The starting design is a nanobody of 117 residues, modelled against a PilZ domain-containing protein from Hyphomicrobiales. Residues are numbered sequentially along each chain, without an antibody numbering scheme.

Target sequence: MEPARTPVERRLSNRTRCSHLAEIKIGANVTIHAIVKDLSGGGAKIQLPRDAWMPRSFVLSIPDKLLYQQAICRWRRGDFAGLEFVADQP

Starting binder: DVQLVESGGGVVQPGGSLRLSCVASGYTSGFLFMGWYRQAPGKEREKVAHITGDGDTYYADSAKGRFTISRDESKNTVYLQMNSLRPEDTAAYYCRAIFRGYIRDYWGQGTLVTVSS

Predicted structure:
């Protein structure tokens, strides 16, 4: 049974189509580039090469939005990945 | 080896137009992202516009309504049509690209645009 959503949760779930460059920095030397295809308060769908290695958990950087969100990759299909944003404190 | 070469820069009067070209070579897949950035003397580099491999476009507020990004049918060339140019558009303009099968970005060496009377 799915619980009823609050107004805040509905707004955080709203998706906005977009085409922003995203960056995933891996250590000091490697940056994975991806294209954000939709974005919400709770997550994002990104496009990157299907064979590109990506960590399961990372900070997603979207410079055009000044957005830096801890994210978990929930699924990958073809050239796409679904990300969930999580609250993370080191 | 992947190369990006910009052209089409020059000197133009306020209100004029220029069309920049970015020609990519040395890859065999399509691009995921091609964008135009500019840097004026004494300022930080800023994005102007981009186009993705599936054709979605983005424009910075300073470019909306005046600039149009597009690509040719071969998909190896991206254009920036700049209309209604103003002195504040004076800058070096750089092309940036990300290609299918590659994780790094690539940059051109830039082309200079000067808008002055």
């Amino acid at each position: 049974m799915e619980p009823a959503r609050t107004p805040v949760e509905r707004r955080l779930s709203n998706r906005t189509r977009c085409s922003h460059l995203a960056e995933i920095k891996i250590g000091a030397n490697v940056t994975i580039h991806a294209i954000v295809k939709d974005l919400s308060g709770g997550g994002a769908k990104i496009q990157l090469p299907r064979d590109a290695w990506m960590p399961r958990s990372f900070v997603l950087s979207i410079p055009d939005k000044l957005l830096y969100q801890q994210a978990i990759c929930r699924w990958r299909r073809g050239d796409f990945a679904g990300l969930e944003f999580v609250a993370d404190q080191p | 080896d992947v190369q990006l070469v910009e052209s089409g820069g020059g000197v133009v009067q306020p209100g004029g137009s220029l069309r920049l070209s970015c020609v990519a070579s040395g890859y065999t897949s399509g691009f995921l992202f091609m964008g135009w950035y500019r840097q004026a003397p004494g300022k930080e580099r800023e994005k102007v516009a981009h186009i993705t491999g599936d054709g979605d476009t983005y424009y910075a507020d300073s470019a909306k309504g005046r600039f149009t990004i597009s690509r040719d049918e071969s998909k190896n060339t991206v254009y920036l049509q700049m209309n209604s140019l103003r002195p504040e558009d004076t800058a070096a303009y750089y092309c940036r690209a990300i290609f299918r099968g590659y994780i790094r970005d690539y940059w051109g060496q830039g082309t200079l645009v000067t808008v002055s009377s």

The binder lies against the target's strands and adjoining loops. From CDR1, L32 rests on target P49, and F33 on target L21 and I35. In CDR2, H50 hydrogen-bonds to target S19, D54 and D56 form salt bridges with target K37, and Y58 lies against target H20 and D64. Framework K47 also pairs with that aspartate. From CDR3, I98 covers target L21 and H33, I103 and D105 meet the same histidine, and R96 and R100 pair with target E23 and D79, respectively.

All structures and binding effects described here are predicted by computation, not measured in a laboratory. Each variant is made from, and compared with, the best design so far, called the parent.

## Variant 1: positions 57 and 105

What T to Y at position 57 and D to M at position 105 do together is reduce predicted binding. In the parent, T57 in CDR2 only grazes target S19, while D105 rests on target H33. Both replacements are larger and could crowd the interface, but the variant cannot be placed reliably and neither mutation can be singled out.

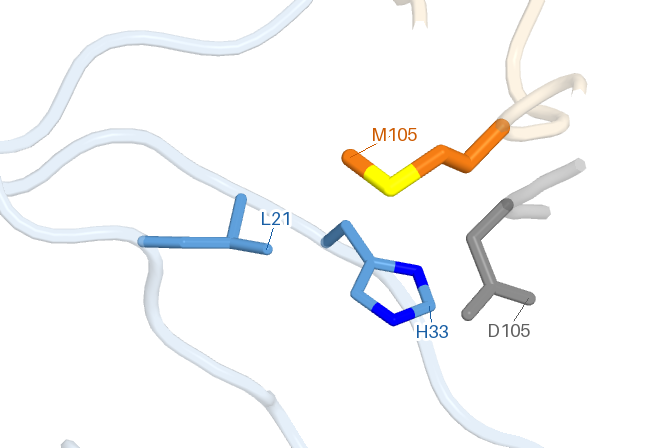
D to M at position 105 near target L21 and H33, with the old side chain gray, the new one orange and target residues blue. These views use one predicted model apiece and draw its polar contacts as dashes; the description keeps to bonds found in a majority of the models.

## Variant 2: positions 103 and 105

With I to T at position 103 and D to F at position 105, predicted affinity is lower than the parent's. Both original residues meet target H33, I103 through a backbone hydrogen bond that threonine could in principle keep. The bulky ring at 105 is therefore a plausible cause, although no dependable model supports that inference.

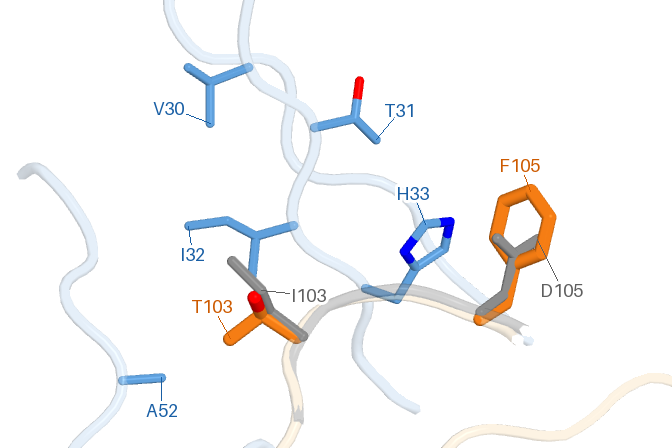
I to T at position 103 and D to F at position 105, near target V30, T31, I32, H33 and A52.

## Variant 3: position 102

The binder carrying Y to L at position 102 roughly matches the parent in predicted binding. Tyrosine and leucine alike just brush target P49, so the ring and hydroxyl of this CDR3 residue seem to contribute little. The parent is retained.

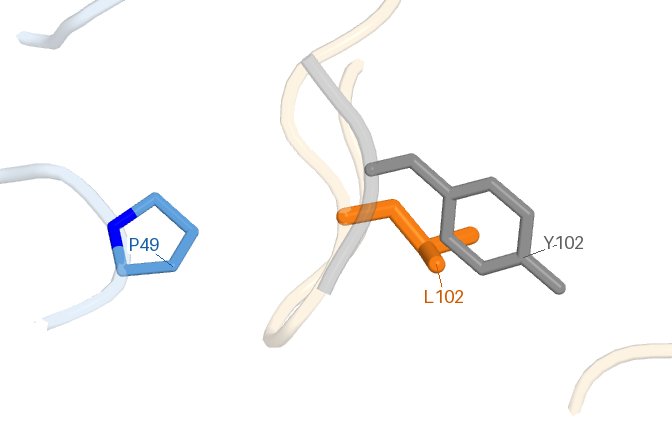
Y to L at position 102, beside target P49.

## Variant 4: positions 96 and 105

The expected effect on affinity of R to H at position 96 with D to Q at position 105 is detrimental. The parent's R96 forms a salt bridge with target E23, and D105 lies on target H33. Histidine is shorter than arginine and usually neutral, making it a poor substitute, but the variant's pose is uncertain and either mutation could be responsible.

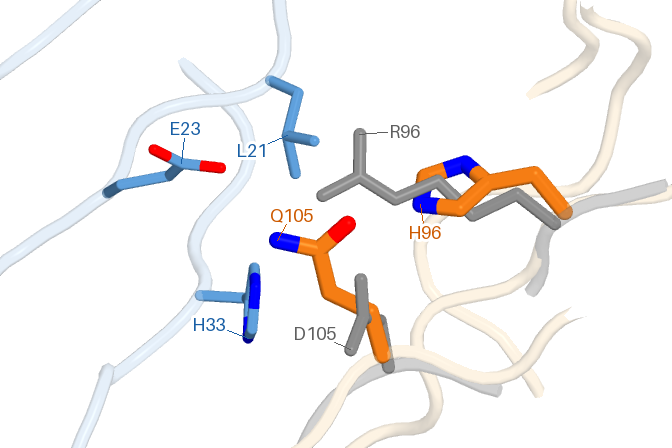
R to H at position 96 and D to Q at position 105, laid onto the parent's pose near target L21, E23 and H33.

## Variant 5: position 50

Changing H to K at position 50 reduces predicted binding. Binder H50 hydrogen-bonds to both the side chain and the backbone of target S19. A rigid imidazole can donate and accept hydrogen bonds, whereas a flexible lysine amine only donates. That mismatch may explain why no convincing complex emerges.

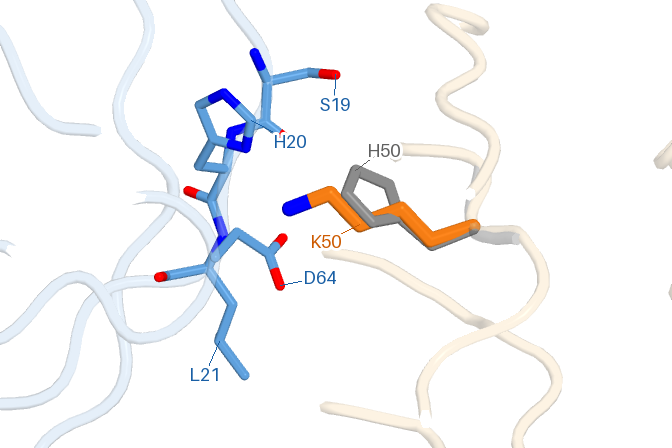
H to K at position 50, laid onto the parent's pose near target S19, H20, L21 and D64.

## Variant 6: positions 33 and 58

For F to Q at position 33 with Y to N at position 58, computed affinity falls below the parent's. Binder F33 covers the hydrophobic target residues L21 and I35, and Y58 lies against target H20 and D64. Polar amides probably cannot replace these broad aromatic surfaces, though the binding mode is unresolved and the two effects cannot be separated.

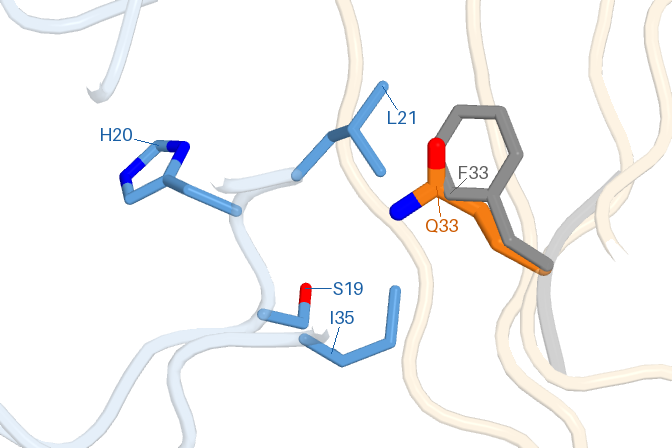
F to Q at position 33, laid onto the parent's pose near target S19, H20, L21 and I35.

## Variant 7: positions 52 and 58

Carrying T to L at position 52 and Y to K at position 58, the binder is predicted to underperform the parent. Binder T52 sits lightly against target S19, I35 and K37, where leucine may be too large. The other mutation removes the ring from target H20 and D64. With no reliable pose, both explanations remain open.

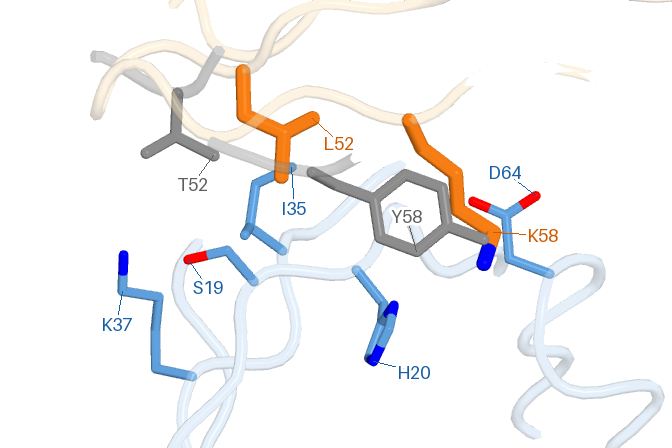
T to L at position 52 and Y to K at position 58, near target S19, H20, I35, K37 and D64.

## Variant 8: positions 98 and 105

Little effect on affinity is expected from I to V at position 98 with D to Q at position 105. The shorter valine keeps target H33 but no longer packs against L21, and Q105 only skims the histidine. The bridge from R100 to target D79 also goes. New packing may compensate, as binder L32, T52 and Y102 settle against target H33, I35 and I32, respectively.

The parent stays. Since Q105 is tolerated here, suspicion in variant 4 shifts toward position 96.

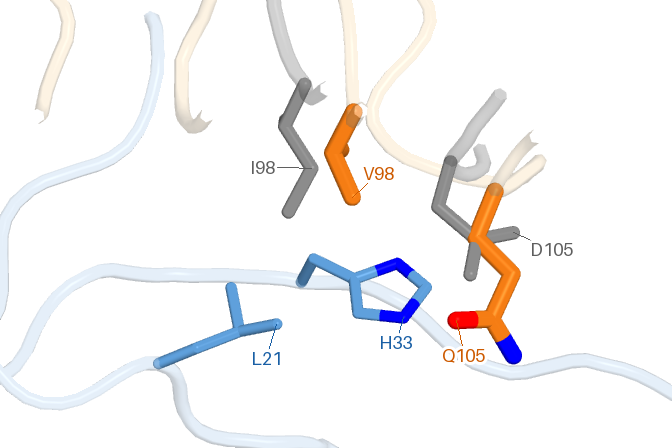
I to V at position 98 and D to Q at position 105, near target L21 and H33.

## Variant 9: positions 100 and 103

What R to A at position 100 and I to P at position 103 do is leave predicted binding about as it was. Alanine gives up the salt bridge to target D79 and just reaches P49. Proline, which has no backbone NH, loses the hydrogen bond to target H33. Binder T52 gains packing on target I35, while R96 parts from target E23. These CDR3 polar contacts thus appear dispensable in this setting, and the parent is kept.

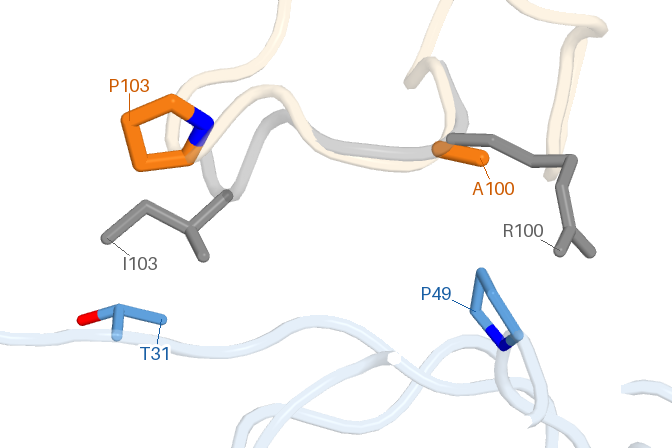
R to A at position 100 and I to P at position 103, with the parent laid onto the new pose near target T31 and P49.

## Variant 10: position 104

With R to M at position 104, modelled affinity is lower than the parent's, and the binder has no well-defined placement. R104 makes only marginal contact with target H33, so the contacts do not explain the loss.

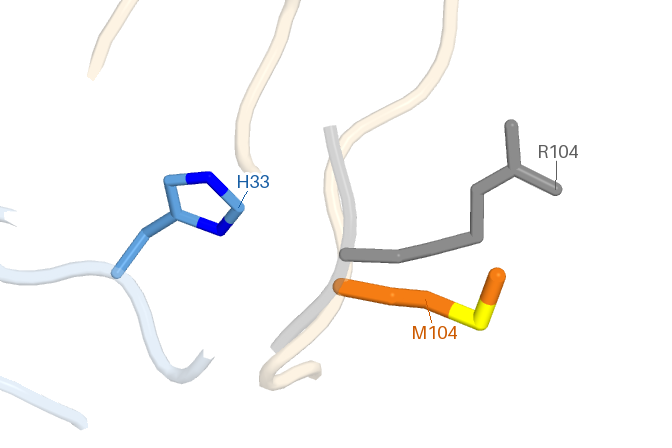
R to M at position 104, beside target H33.

## Variant 11: position 58

The binder carrying only Y to K at position 58 underperforms the parent in predicted binding. Lysine might seem a good partner for target D64, but binder K47 already pairs with it, and no secure pose is found. The tyrosine's flat surface against target H20 and D64 is probably worth more than another charge. This mutation could by itself account for variant 7.

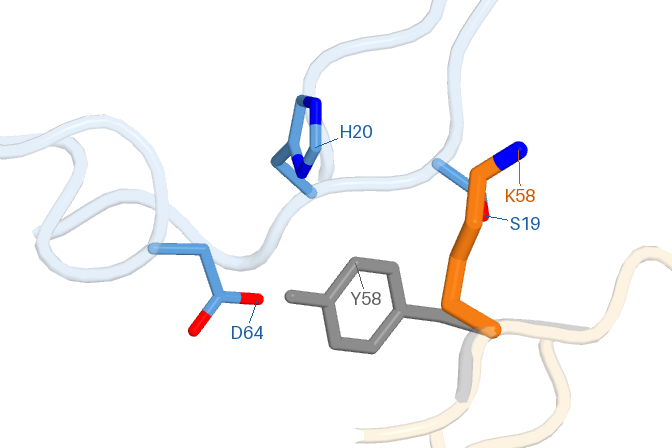
Y to K at position 58, near target S19, H20 and D64.

## Variant 12: position 98

The predicted effect of I to F at position 98 is detrimental. Isoleucine fits against target L21 and H33, whereas the phenylalanine variant yields no trustworthy complex. Together with the tolerance of valine in variant 8, this suggests room for a compact branched side chain but not for a ring.

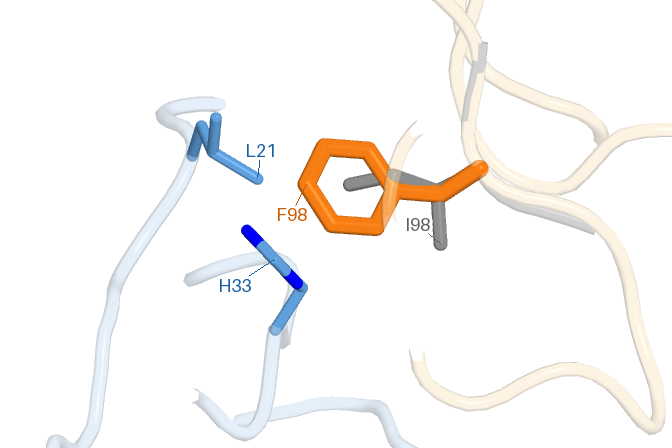
I to F at position 98, laid onto the parent's pose near target L21 and H33.

## Variant 13: positions 102 and 103

Together, Y to S at position 102 and I to S at position 103 boost predicted binding. S102 remains peripheral, near target P49 and D51. S103 gives up the backbone bond to target H33, packs against target P49 and A52, and hydrogen-bonds to D51 through both backbone and side chain. Binder R96 trades target E23 for a hydrogen bond to H33, and the R100 backbone bonds to that of target R50.

Small polar residues may let CDR3 settle closer to this target loop. The pair shares the credit, and the variant becomes the parent.

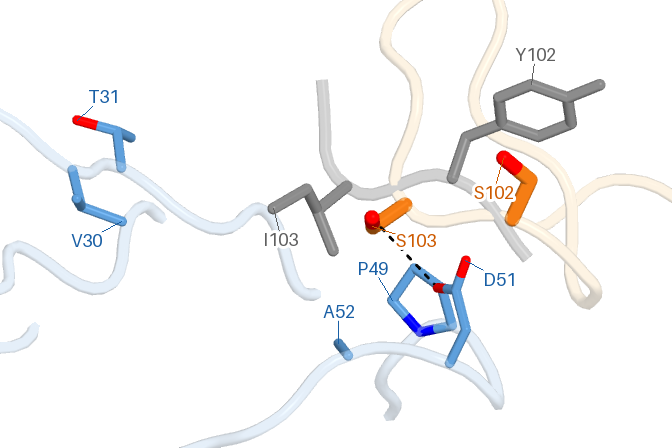
Y to S at position 102 and I to S at position 103, near target V30, T31, P49, D51 and A52.

## Variant 14: positions 96 and 99

With R to L at position 96 and F to A at position 99, predicted affinity is far lower than the parent's. Leucine cannot supply the arginine's hydrogen bond to target H33. F99 hardly meets target P49, but its ring might support the shape of CDR3. The variant cannot be positioned with confidence, and the loss cannot be divided between the mutations.

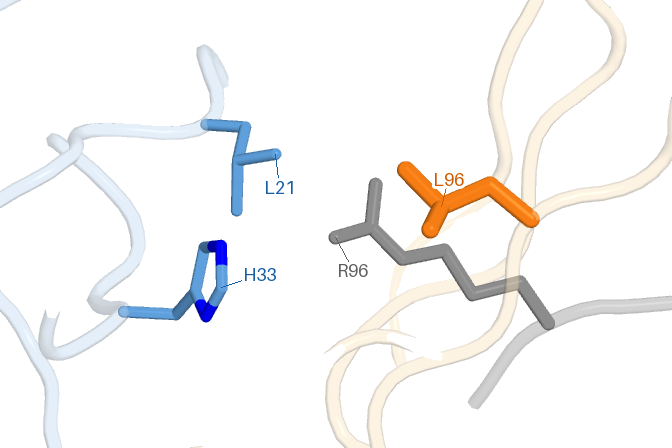
R to L at position 96, near target L21 and H33.

## Variant 15: positions 56 and 103

Carrying D to T at position 56 and S to N at position 103, the binder is predicted to outperform the parent. T56 keeps the packing on target S19 but drops a salt bridge, which in this parent runs to target R17. N103 retains the backbone bond to target D51, packs on target I32 and P49, and hydrogen-bonds to the backbone of target T31 and H33. Binder T52 gains target I35, while R96 loses its bond to H33.

An amide is well suited to the exposed backbone of a strand, which may explain the gain, although neither mutation is tested alone. Both pass into the new parent.

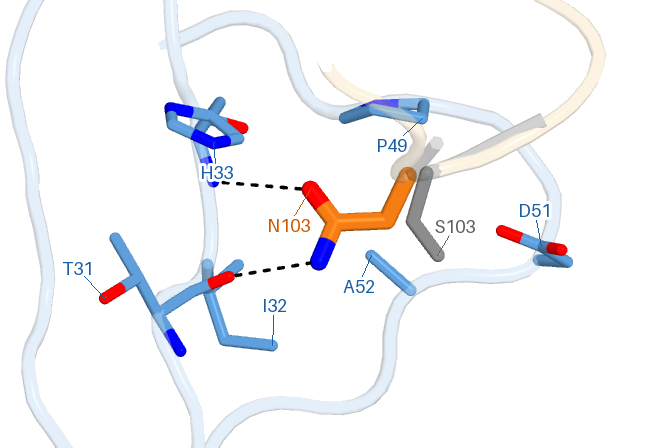
S to N at position 103, near target T31, I32, H33, P49, D51 and A52.

## Variant 16: positions 98 and 102

The expected effect of I to T at position 98 with S to T at position 102 is strongly detrimental, leaving no credible pose. Threonine resembles valine in shape but would bring a hydroxyl to the spot where I98 covers target L21 and H33. That seems the likelier cause, since S102 only brushes target P49 and D51, but an effect of T102 on the loop cannot be excluded.

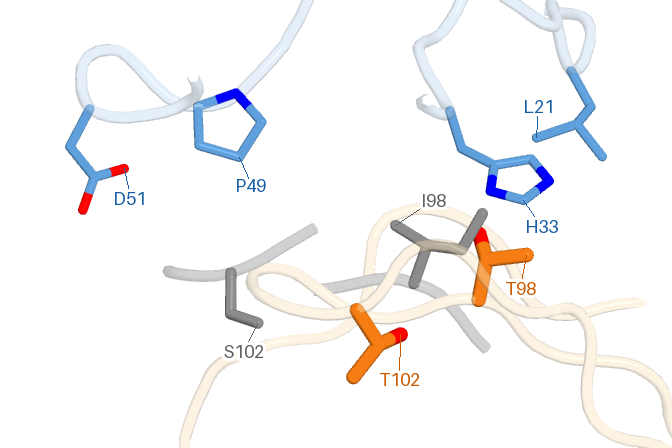
I to T at position 98 and S to T at position 102, near target L21, H33, P49 and D51.

## Variant 17: position 100

What R to S at position 100 does is sharply reduce predicted binding. The backbone hydrogen bond to target R50 disappears, leaving a glancing contact with P49. Binder L32 also leaves target Q47 and P49, and N103 loses its bond to target T31. Serine offers the same backbone groups, so the loop has probably shifted. Alanine was tolerated in variant 9, which suggests that arginine's value depends on the surrounding CDR3.

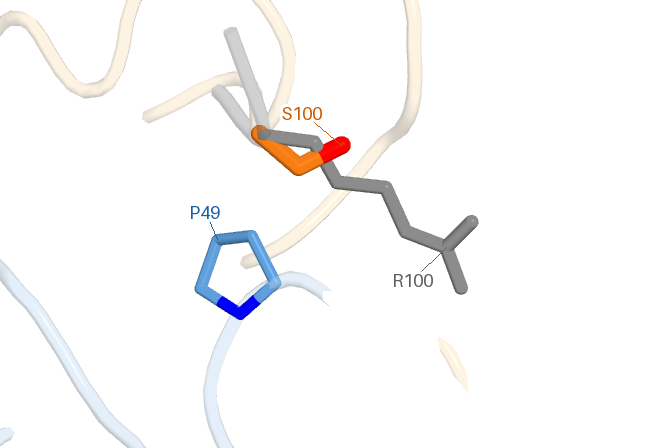
R to S at position 100, with the parent laid onto the new pose near target P49.

## Variant 18: position 32

With L to F at position 32, computed affinity is higher than the parent's. Leucine reaches target Q47 and P49, and phenylalanine extends this to A34, I35 and L48, apparently filling a largely nonpolar patch more completely. Binder I98 gains packing on target P49, and G101 forms a backbone hydrogen bond with it. These gains seem to outweigh the loss of binder F33 from target I35, T52 from target S19, and the R100 bond to target R50. The variant becomes the parent.

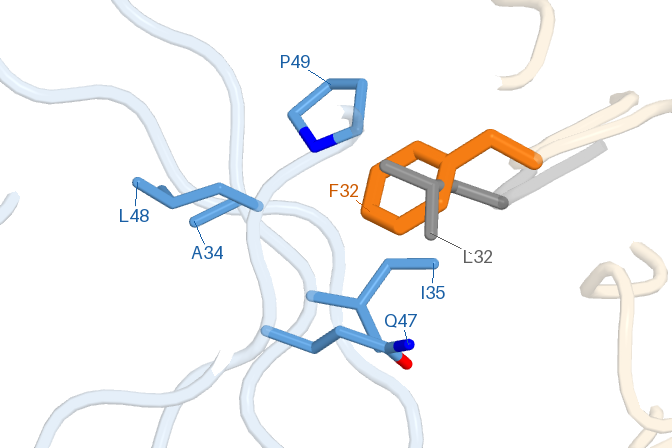
L to F at position 32, among target A34, I35, Q47, L48 and P49.

## Variant 19: position 99

The binder carrying F to W at position 99 falls far short of the parent in predicted binding. F99 only grazes target P49, and W99 makes no steady target contact. However, binder F32 and I98 both lose P49, and the salt bridge that R96 has regained with target E23 breaks. Added packing of F33 on target I35 and N103 on target H33 does not make up for this. The larger ring probably acts indirectly, by displacing its neighbours.

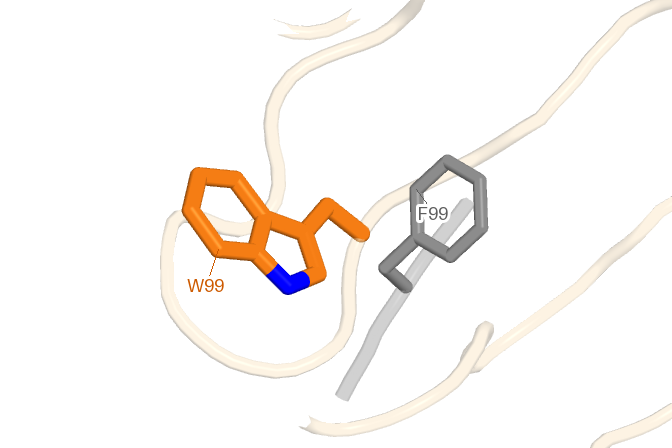
F to W at position 99, with no target residue close enough to be drawn.

## The resulting design

The best design overall is variant 18, which has a confidently modelled interface and is predicted to bind far better than the start. It carries L to F at position 32, D to T at position 56, Y to S at position 102 and I to N at position 103.

Final binder: DVQLVESGGGVVQPGGSLRLSCVASGYTSGFFFMGWYRQAPGKEREKVAHITGDGTTYYADSAKGRFTISRDESKNTVYLQMNSLRPEDTAAYYCRAIFRGSNRDYWGQGTLVTVSS

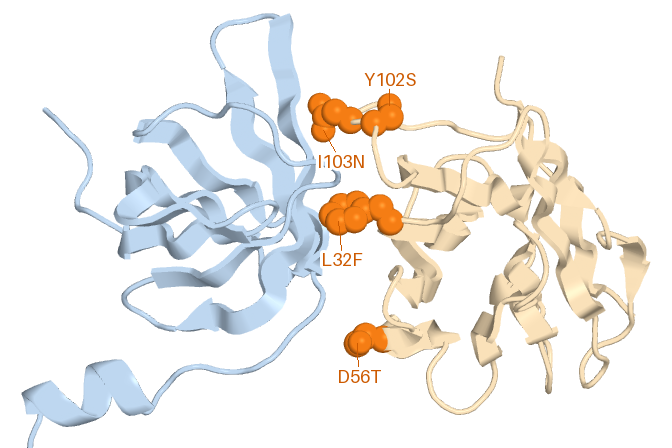
The whole final complex, with the target pale blue, the binder pale orange and side chains that differ from the start as orange spheres.

## What the target wants

The predictions favor a hydrophobic centre, with phenylalanine at binder position 32 against target A34, I35 and Q47 to P49, F33 on target L21, and a compact aliphatic residue at 98 against target L21, H33 and P49. Around it, they favor binder H50 hydrogen-bonded to target S19, Y58 against target H20 and D64, and a small polar residue at 103, best seen as asparagine bonding to the target backbone at T31 and H33. Binder K47, D54 and R96 pair with target D64, K37 and E23, although the last bridge comes and goes among well-performing designs.

The predictions disfavor lysine at 50 or 58 and a ring at 98. Less certainly, because they occur only alongside other mutations, they disfavor polar residues at 33 or 98, large hydrophobic ones at 105, and replacement of R96. They also favor keeping F99, R100 and R104, since single mutations at each lower predicted binding even though these residues make little direct contact in the final model.